Substitutions in a nanobody against a Lichenihabitans VapC toxin

The target was a type II toxin-antitoxin system VapC family toxin from Lichenihabitans.

Target sequence: MKAVLIDTHALAWGLYASRRLSNVARTTIGEAENVFVSPASLYEMAHKVRLGKWPEMAPFLPNLIDELVEQGIEMVQLDAKICVLAGSMAWPHRDPFDRLLATTALSHAVPIVSADSIFDGIVSRIW

Starting nanobody, numbered sequentially along the chain: QVQLVESGGGLVQAGGSLRLSCTASGRTDDINIMAWFRQAPGKEREFLATVLLTTGRTYYMDSVKGRFTISRDKGKNTVYLQMDSLKPEDTAVYYCTAFDADLFRWAYWGQGTQVTVSS

Here is the predicted structure of the unmutated complex.
Amino acid sequence: MKAVLIDTHALAWGLYASRRLSNVARTTIGEAENVFVSPASLYEMAHKVRLGKWPEMAPFLPNLIDELVEQGIEMVQLDAKICVLAGSMAWPHRDPFDRLLATTALSHAVPIVSADSIFDGIVSRIW
Amino acid sequence: QVQLVESGGGLVQAGGSLRLSCTASGRTDDINIMAWFRQAPGKEREFLATVLLTTGRTYYMDSVKGRFTISRDKGKNTVYLQMDSLKPEDTAVYYCTAFDADLFRWAYWGQGTQVTVSS
Repeated sequence: MKAVLIDTHALAWGLYASRRLSNVARTTIGEAENVFVSPASLYEMAHKVRLGKWPEMAPFLPNLIDELVEQGIEMVQLDAKICVLAGSMAWPHRDPFDRLLATTALSHAVPIVSADSIFDGIVSRIW
Repeated sequence: QVQLVESGGGLVQAGGSLRLSCTASGRTDDINIMAWFRQAPGKEREFLATVLLTTGRTYYMDSVKGRFTISRDKGKNTVYLQMDSLKPEDTAVYYCTAFDADLFRWAYWGQGTQVTVSS
């Protein structure tokens, strides 16, 4: 597998080395030449922590970007075209973060590593 | 099984201080993060502060930042909440909790300790 985009929860599970990250996802991330994360996932995580809705991720935030760089994870661009396509895409799923992730994966022609089957039929999903 | 026991609650006058403690026992090898929540009567549980037991890194919600300090006892599964400049609105039951990374939830909760702040 040359490149993959990981979703927000797969990132969180990876930071914790959680068994919630499937064996297939773990192998795929470990073998990929490029592992991508979207700035949308970083915003989602920080936003939920600020609201008190994701306290388990709070202590990772101050060093998160540096840790991702040290692990060789690339933070891809969330450019204006991706944002417009995400907001416009003919997909009934309403979650803006999932829409941004799907459009990012499509724009880079990569599969998404995600436990969420909502992505099936929109992007290639690995789980 | 992990069991958590809080202590240190009580009655205190506004402007005063209390120190809560929480000790985890049982199968604690995989407990890497602990937190304090509180619940006032008729309200939802509110996250307050958390600490990574491995590094000591902390995070505080704005409602308590600068007044409360979470800390850990290095080498033990004990955390503390030092509460200073207490206000009547801090009156609540305070809960210690520990995160289970495999279940990916706050799976272990103490029974709670009452903190009452009088004016």

All structures and binding outcomes described here were predicted by computation, and none was measured.

Round 1 tested F99Y/D102L, both in the binder's CDR3, and the predicted verdict was strongly detrimental. In the starting design, F99 lay against target Y16 and E56, while D102 formed a salt bridge with target R19 and a hydrogen bond to its backbone. The variant could not be placed reliably on the target. Leucine cannot pair with arginine's charge, and tyrosine adds a hydroxyl that needs room, so either could have been responsible. The start remained the working design.

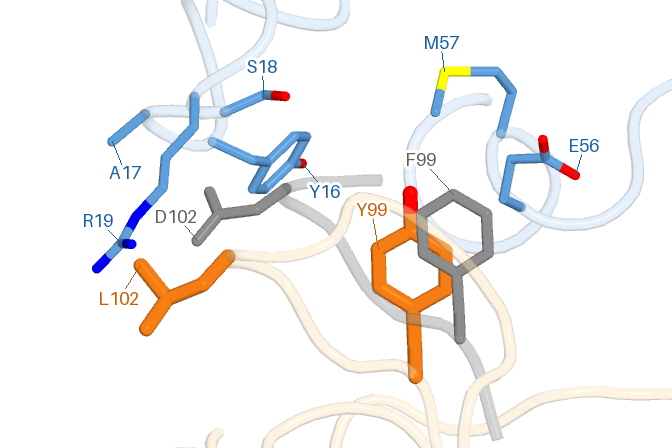
F99Y/D102L near target Y16, R19 and E56, with old side chains in gray, new ones in orange and target residues in blue. Only one of the repeated predictions is pictured each time, with dashes for its possible hydrogen bonds; some don't hold up in repeat predictions, and the text doesn't count them.

Round 2 put F99W against the target: a probable severe impairment. No dependable binding mode emerged. Tryptophan kept the aromatic character of F99 but enlarged it, which suggested that the space beside target Y16 and E56 had little room to spare.

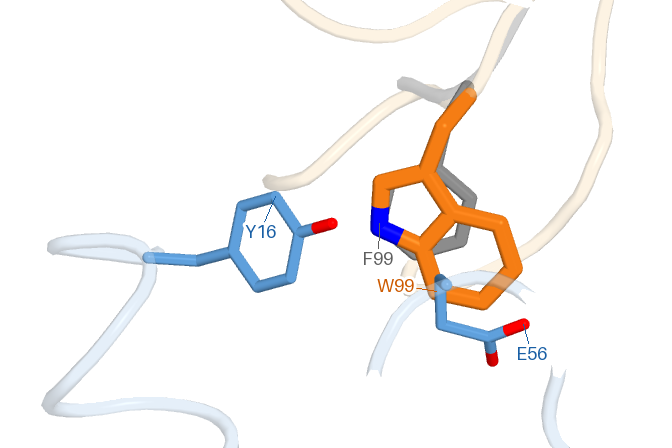
F99W laid onto the earlier design's pose, beside target Y16 and E56.

In round 3, the affinity of the A101D variant was estimated to be far lower than that of the working design. A101, in CDR3, had touched target Y16 and hydrogen-bonded through its backbone to target S18. The variant's position was uncertain. A carboxylate is costly to strip of water, and it may have suited this close approach to an aromatic ring poorly.

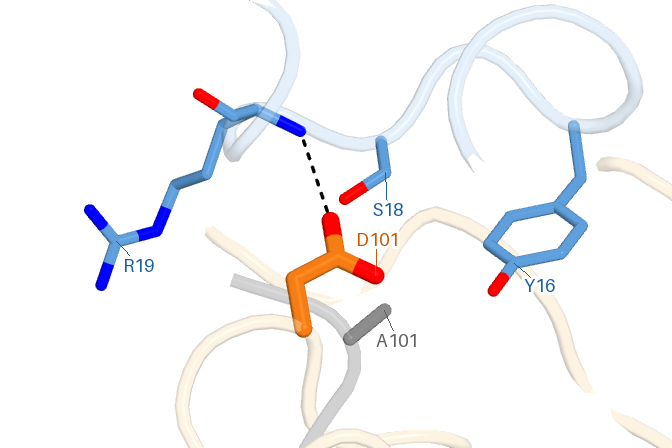
A101D with target Y16, S18 and R19.

The entry for round 4, A101F, was a large predicted regression from the working design. Phenylalanine might in principle have stacked on target Y16, but no credible complex was obtained. Since a charged and a hydrophobic replacement had both fared badly, size seemed the simpler explanation: alanine may have let the binder's backbone come close to target S18.

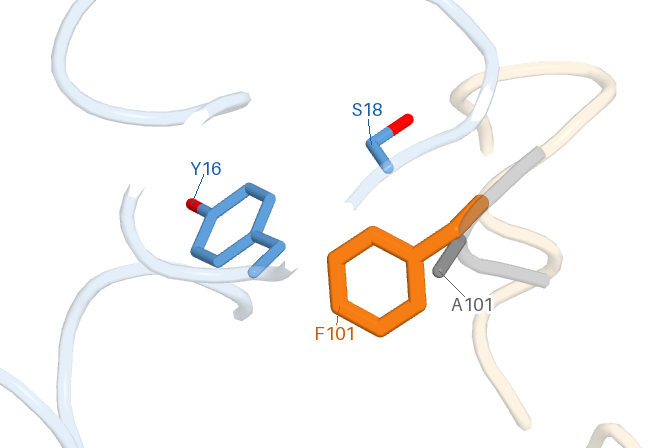
A101F with target Y16 and S18.

The T50S variant of round 5 was predicted to bind the target much worse. T50, in CDR2, had rested on target P59, and serine left the binding mode unresolved. The substitution removed only a methyl group. That group may have supplied a close fit to the proline ring or steadied the binder's strand, though the contacts alone did not explain so large an effect.

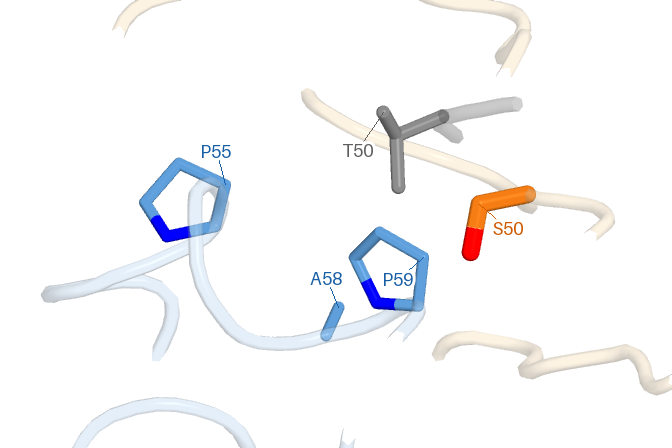
T50S with target P55, A58 and P59.

In round 6, the binder bearing D102R was expected to engage the target far less tightly than the working design. The substitution put a positive side chain where aspartate had paired with target R19, and no trustworthy pose resulted. Exchanging an attraction for a repulsion was the likely cause, perhaps compounded by arginine's length.

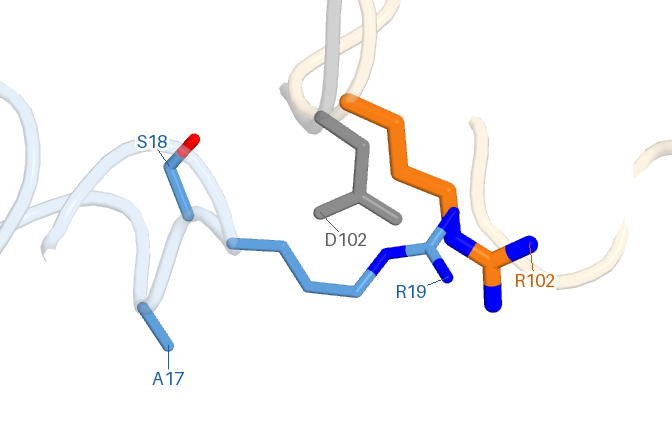
D102R laid onto the earlier design's pose, beside target A17, S18 and R19.

Round 7 tested Y59G/D102E, and the computed verdict was again strongly detrimental, with no well-defined complex. Y59, at the end of CDR2, had covered target V49 and A58, and glycine removed that surface while loosening the backbone. Glutamate kept the negative charge facing target R19 but carried it one carbon farther out. The two effects could not be separated, and the starting sequence still stood.

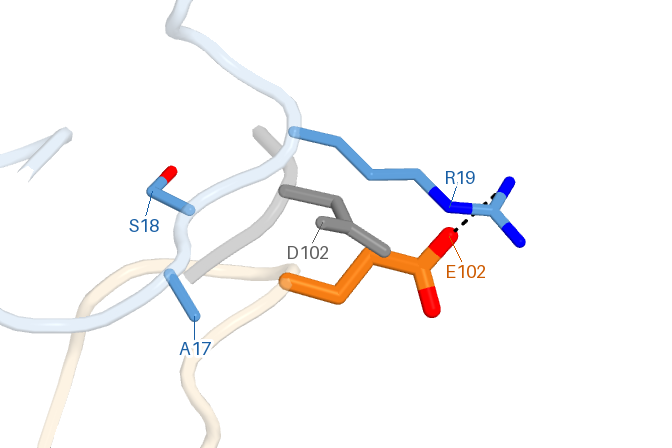
D102E with target A17, S18 and R19.

Round 8 put W106Y against the target: a probable improvement. W106, in CDR3, had lain on target P55 and E56 and hydrogen-bonded to E56. Tyrosine kept the packing on both and instead made a hydrogen bond to the backbone of P55. Elsewhere, binder framework residue F37 reached target P55, and binder F47 and T50 reached target A58. Binder I33 lost its contact with target E56, and binder A101 lost its contact with target Y16. The smaller ring may have let the framework settle closer to the target helix carrying P55 and A58. W106Y was carried forward into the working design.

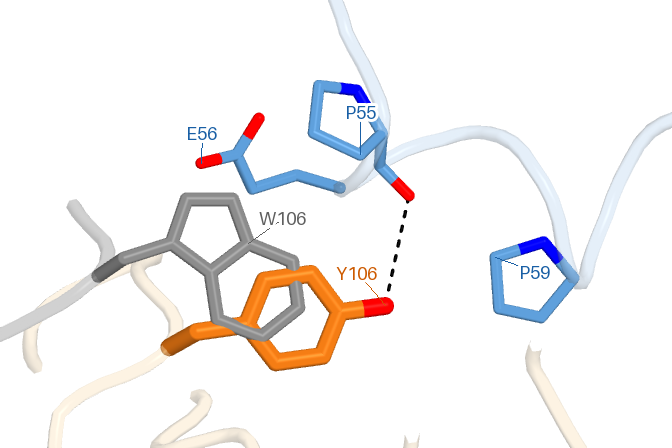
W106Y with target P55, E56 and P59.

In round 9, the affinity of the L52R/Y106W variant was estimated to be lower than that of the working design. L52, in CDR2, had no consistent target contact at this stage, whereas arginine reached target Y16 and formed a salt bridge with target E67. The pose shifted, and binder R57 also paired with E67. The restored tryptophan sat on target P59 and F60, hydrogen-bonding to the backbone of E56. Binder I33 moved from target P59 to F60, and binder F37 and F47 both left target P55. The new salt bridges apparently did not make up for the displaced packing. Round 8 had already favored tyrosine at 106, so the arginine's own effect remained unclear. The pair was dropped.

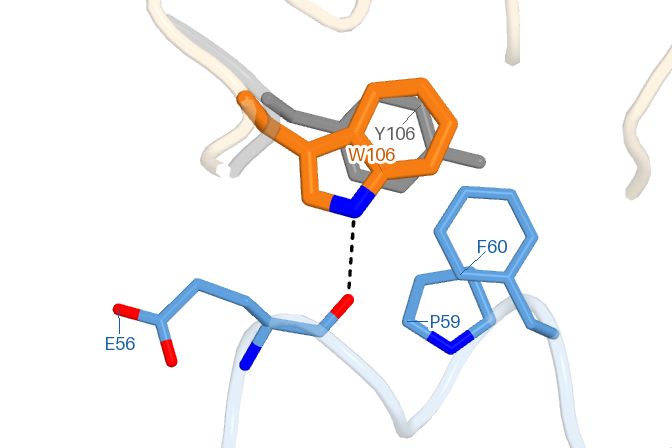
Y106W, with the old binder laid onto the new pose, beside target E56, P59 and F60.

The entry for round 10, I33W/A101S, was a large predicted regression. I33, in CDR1, had touched target Y16 and P59, and A101 still made its backbone hydrogen bond to target S18. The variant found no convincing placement. Tryptophan may have been too bulky between those target residues. Serine was also slightly larger and more polar than alanine, at a position that had tolerated neither earlier replacement, so neither substitution could be singled out.

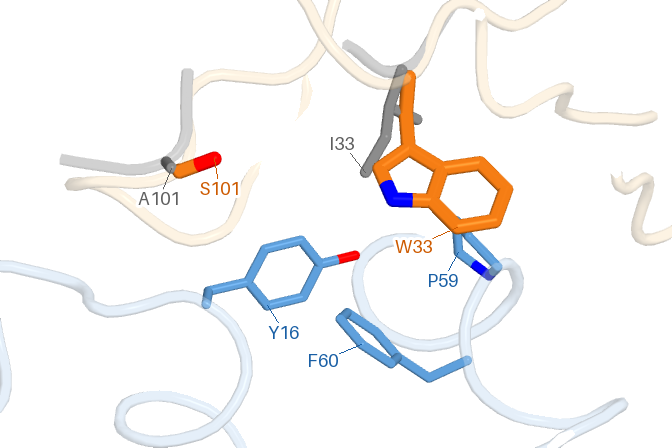
I33W/A101S laid onto the earlier design's pose, beside target Y16, P59 and F60.

The D102E/F104K variant of round 11 was predicted to bind much worse. F104, in CDR3, had nestled among target A12, W13, Y16, W54, E56 and M57. Lysine retained only W13 from that largely hydrophobic group and brought its positive charge close to target R20. Glutamate at 102 lost the salt bridge to target R19 and made a backbone hydrogen bond to R20 instead. A new contact between binder I33 and target F60 evidently counted for little. Lost burial, charge repulsion and the broken ion pair were all plausible contributors.

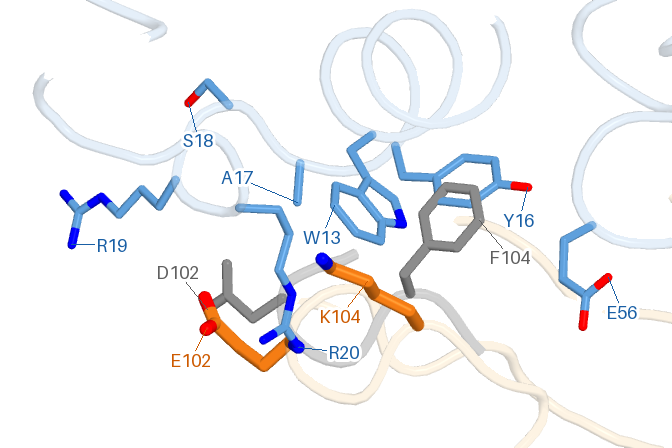
D102E/F104K with target W13, Y16, R19, R20 and E56.

In round 12, the binder bearing T50M was expected to engage the target far less tightly than the working design. T50 now touched both target A58 and P59, and with methionine the complex could not be modelled with confidence. Taken with T50S, this suggested a snug site suited to threonine's short, branched shape, which serine underfilled and methionine overfilled. The working design still carried only W106Y.

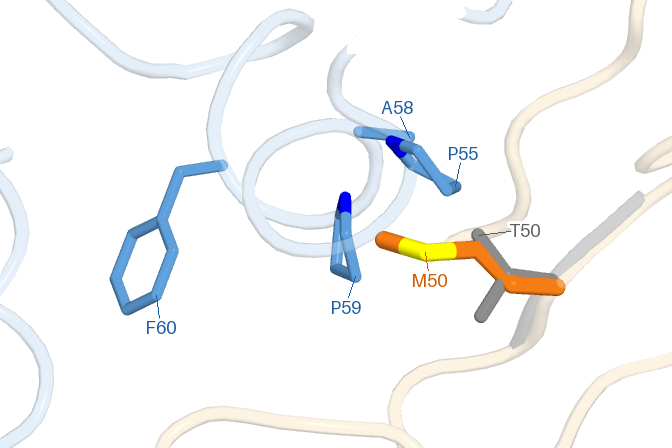
T50M laid onto the earlier design's pose, beside target P55, A58, P59 and F60.

Round 13 tested F99V, and the predicted verdict was beneficial. Phenylalanine had contacted target Y16 and E56, while valine touched only Y16. Binder I33 and L52 both gained target F60, and binder Y106 added a backbone hydrogen bond to target E56. Binder R57, Y59 and F104 gave up contacts with target P62, L61 and A12, respectively. Less bulk at 99 may have let neighboring residues close around F60, a reading consistent with the poor results for the larger side chains in rounds 1 and 2. F99V joined W106Y in the working design.

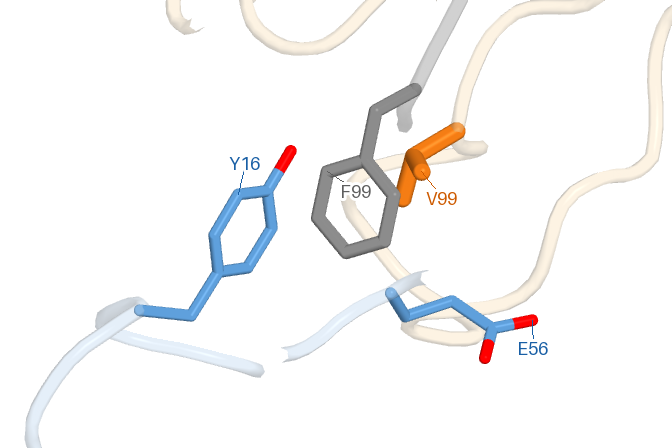
F99V with target Y16 and E56.

Round 14 put F104Y against the target: a probable impairment. Phenylalanine had packed among target W13, Y16, E56 and F60. Tyrosine hydrogen-bonded to Y16 and to the backbone of E56 and still touched both, but it lost W13 and F60. Binder I33 also came away from target Y16. Satisfying the hydroxyl seemed to draw the ring out of its aromatic surroundings, a poor exchange despite the added hydrogen bonds. F104 was retained.

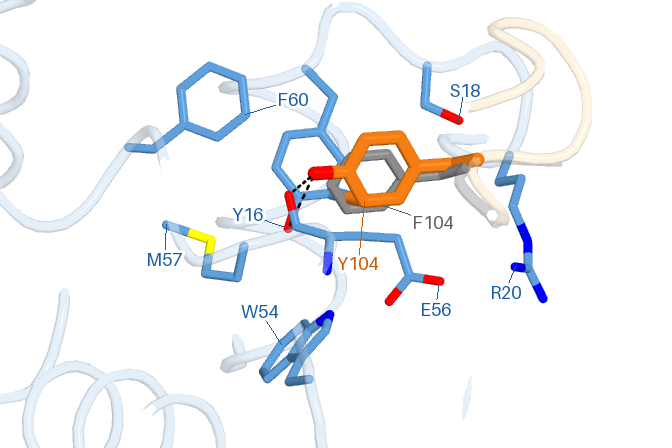
F104Y with target Y16, W54, E56, M57 and F60.

In round 15, the affinity of the R57T/L103D variant was estimated to be higher than that of the working design. R57, in CDR2, had touched and hydrogen-bonded to N63 in a target loop, whereas the shorter threonine rested on neighboring P62. At 103, in CDR3, aspartate kept the backbone hydrogen bond that leucine had made to target R20. A negative charge near target R19 and R20 could have helped, although no new salt bridge appeared, and so could the removal of a long, flexible arginine. Neither substitution was tested alone, and both were carried forward.

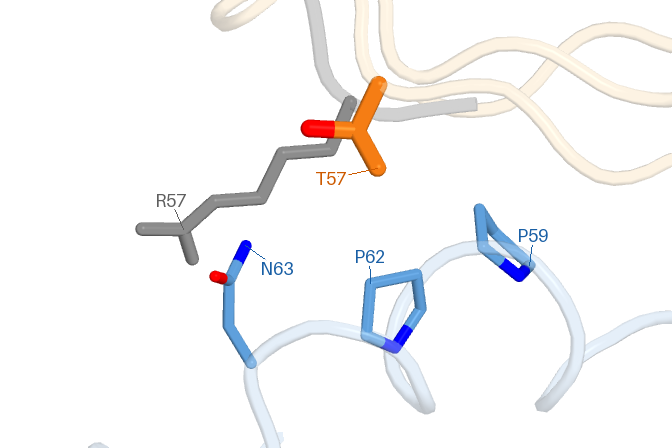
R57T with target P59, P62 and N63.

The entry for round 16, I33M/T57L, was a large predicted regression from the working design. Isoleucine at 33 had touched only target F60, and methionine extended this to E56 and P59. Leucine at 57 lost threonine's contact with target P62 and only grazed P59 and N63. Binder F104 gained target M57, but binder T50 lost target A58. The longer side chains may have disturbed the seating of CDR2, though the contacts did not show which mattered more. The pair was dropped.

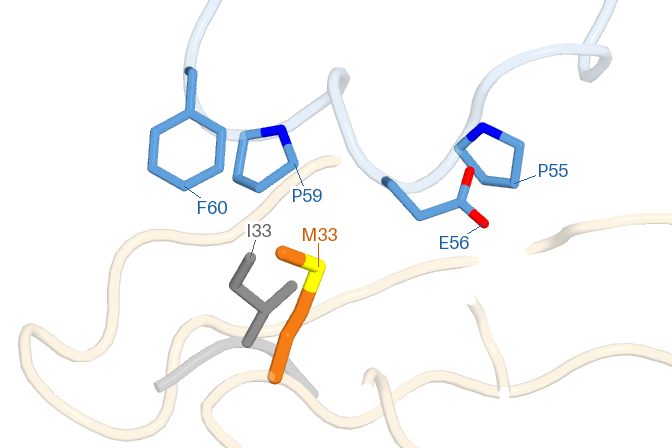
I33M with target P55, E56, P59 and F60.

The best design overall was the round 15 variant, R57T/F99V/L103D/Y106 replacing the original residues at those four positions. It was predicted to bind far better than the start, with a confidently modelled interface.

Final sequence: QVQLVESGGGLVQAGGSLRLSCTASGRTDDINIMAWFRQAPGKEREFLATVLLTTGTTYYMDSVKGRFTISRDKGKNTVYLQMDSLKPEDTAVYYCTAVDADDFRYAYWGQGTQVTVSS

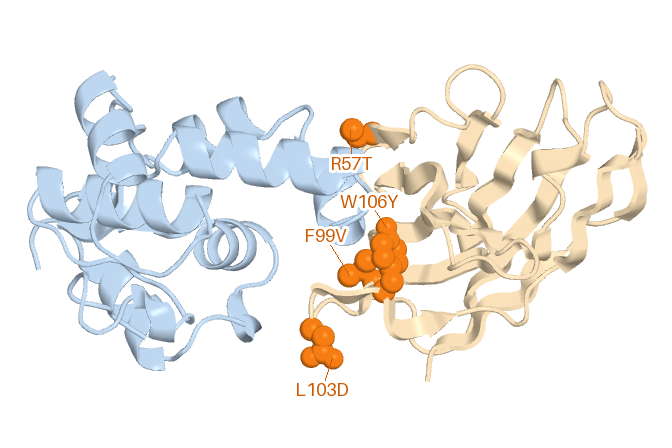
The whole final complex, with the target in pale blue, the binder in pale orange and the side chains that differ from the start as orange spheres.

Taken together, the predictions favored close, mostly nonpolar packing along the target helix from P55 to F60. In the final model, binder F37, F47 and Y106 met target P55, binder F47, T50 and Y59 met A58, binder T50 and L52 met P59, and binder I33, L52 and F104 met F60. The preferred side chains were often modest in size: threonine at 50, valine at 99, alanine at 101, and tyrosine over tryptophan at 106. Position 104 favored plain phenylalanine against target Y16 and F60. At the basic patch of target R19 and R20, the predictions favored aspartate at 102 for the salt bridge, while aspartate at 103 and threonine at 57 were supported only as a pair.

The predictions argued against extra bulk at binder positions 50, 99 and 101, trimming T50 to serine, a polar group at 104, and positive charge facing target R19 or R20. Binder R105 still lay close to R20, but was never varied. Larger residues at 33 were disfavored only in combination with other substitutions. Added salt bridges or hydrogen bonds did not improve predicted binding when the existing hydrophobic packing was displaced along the way.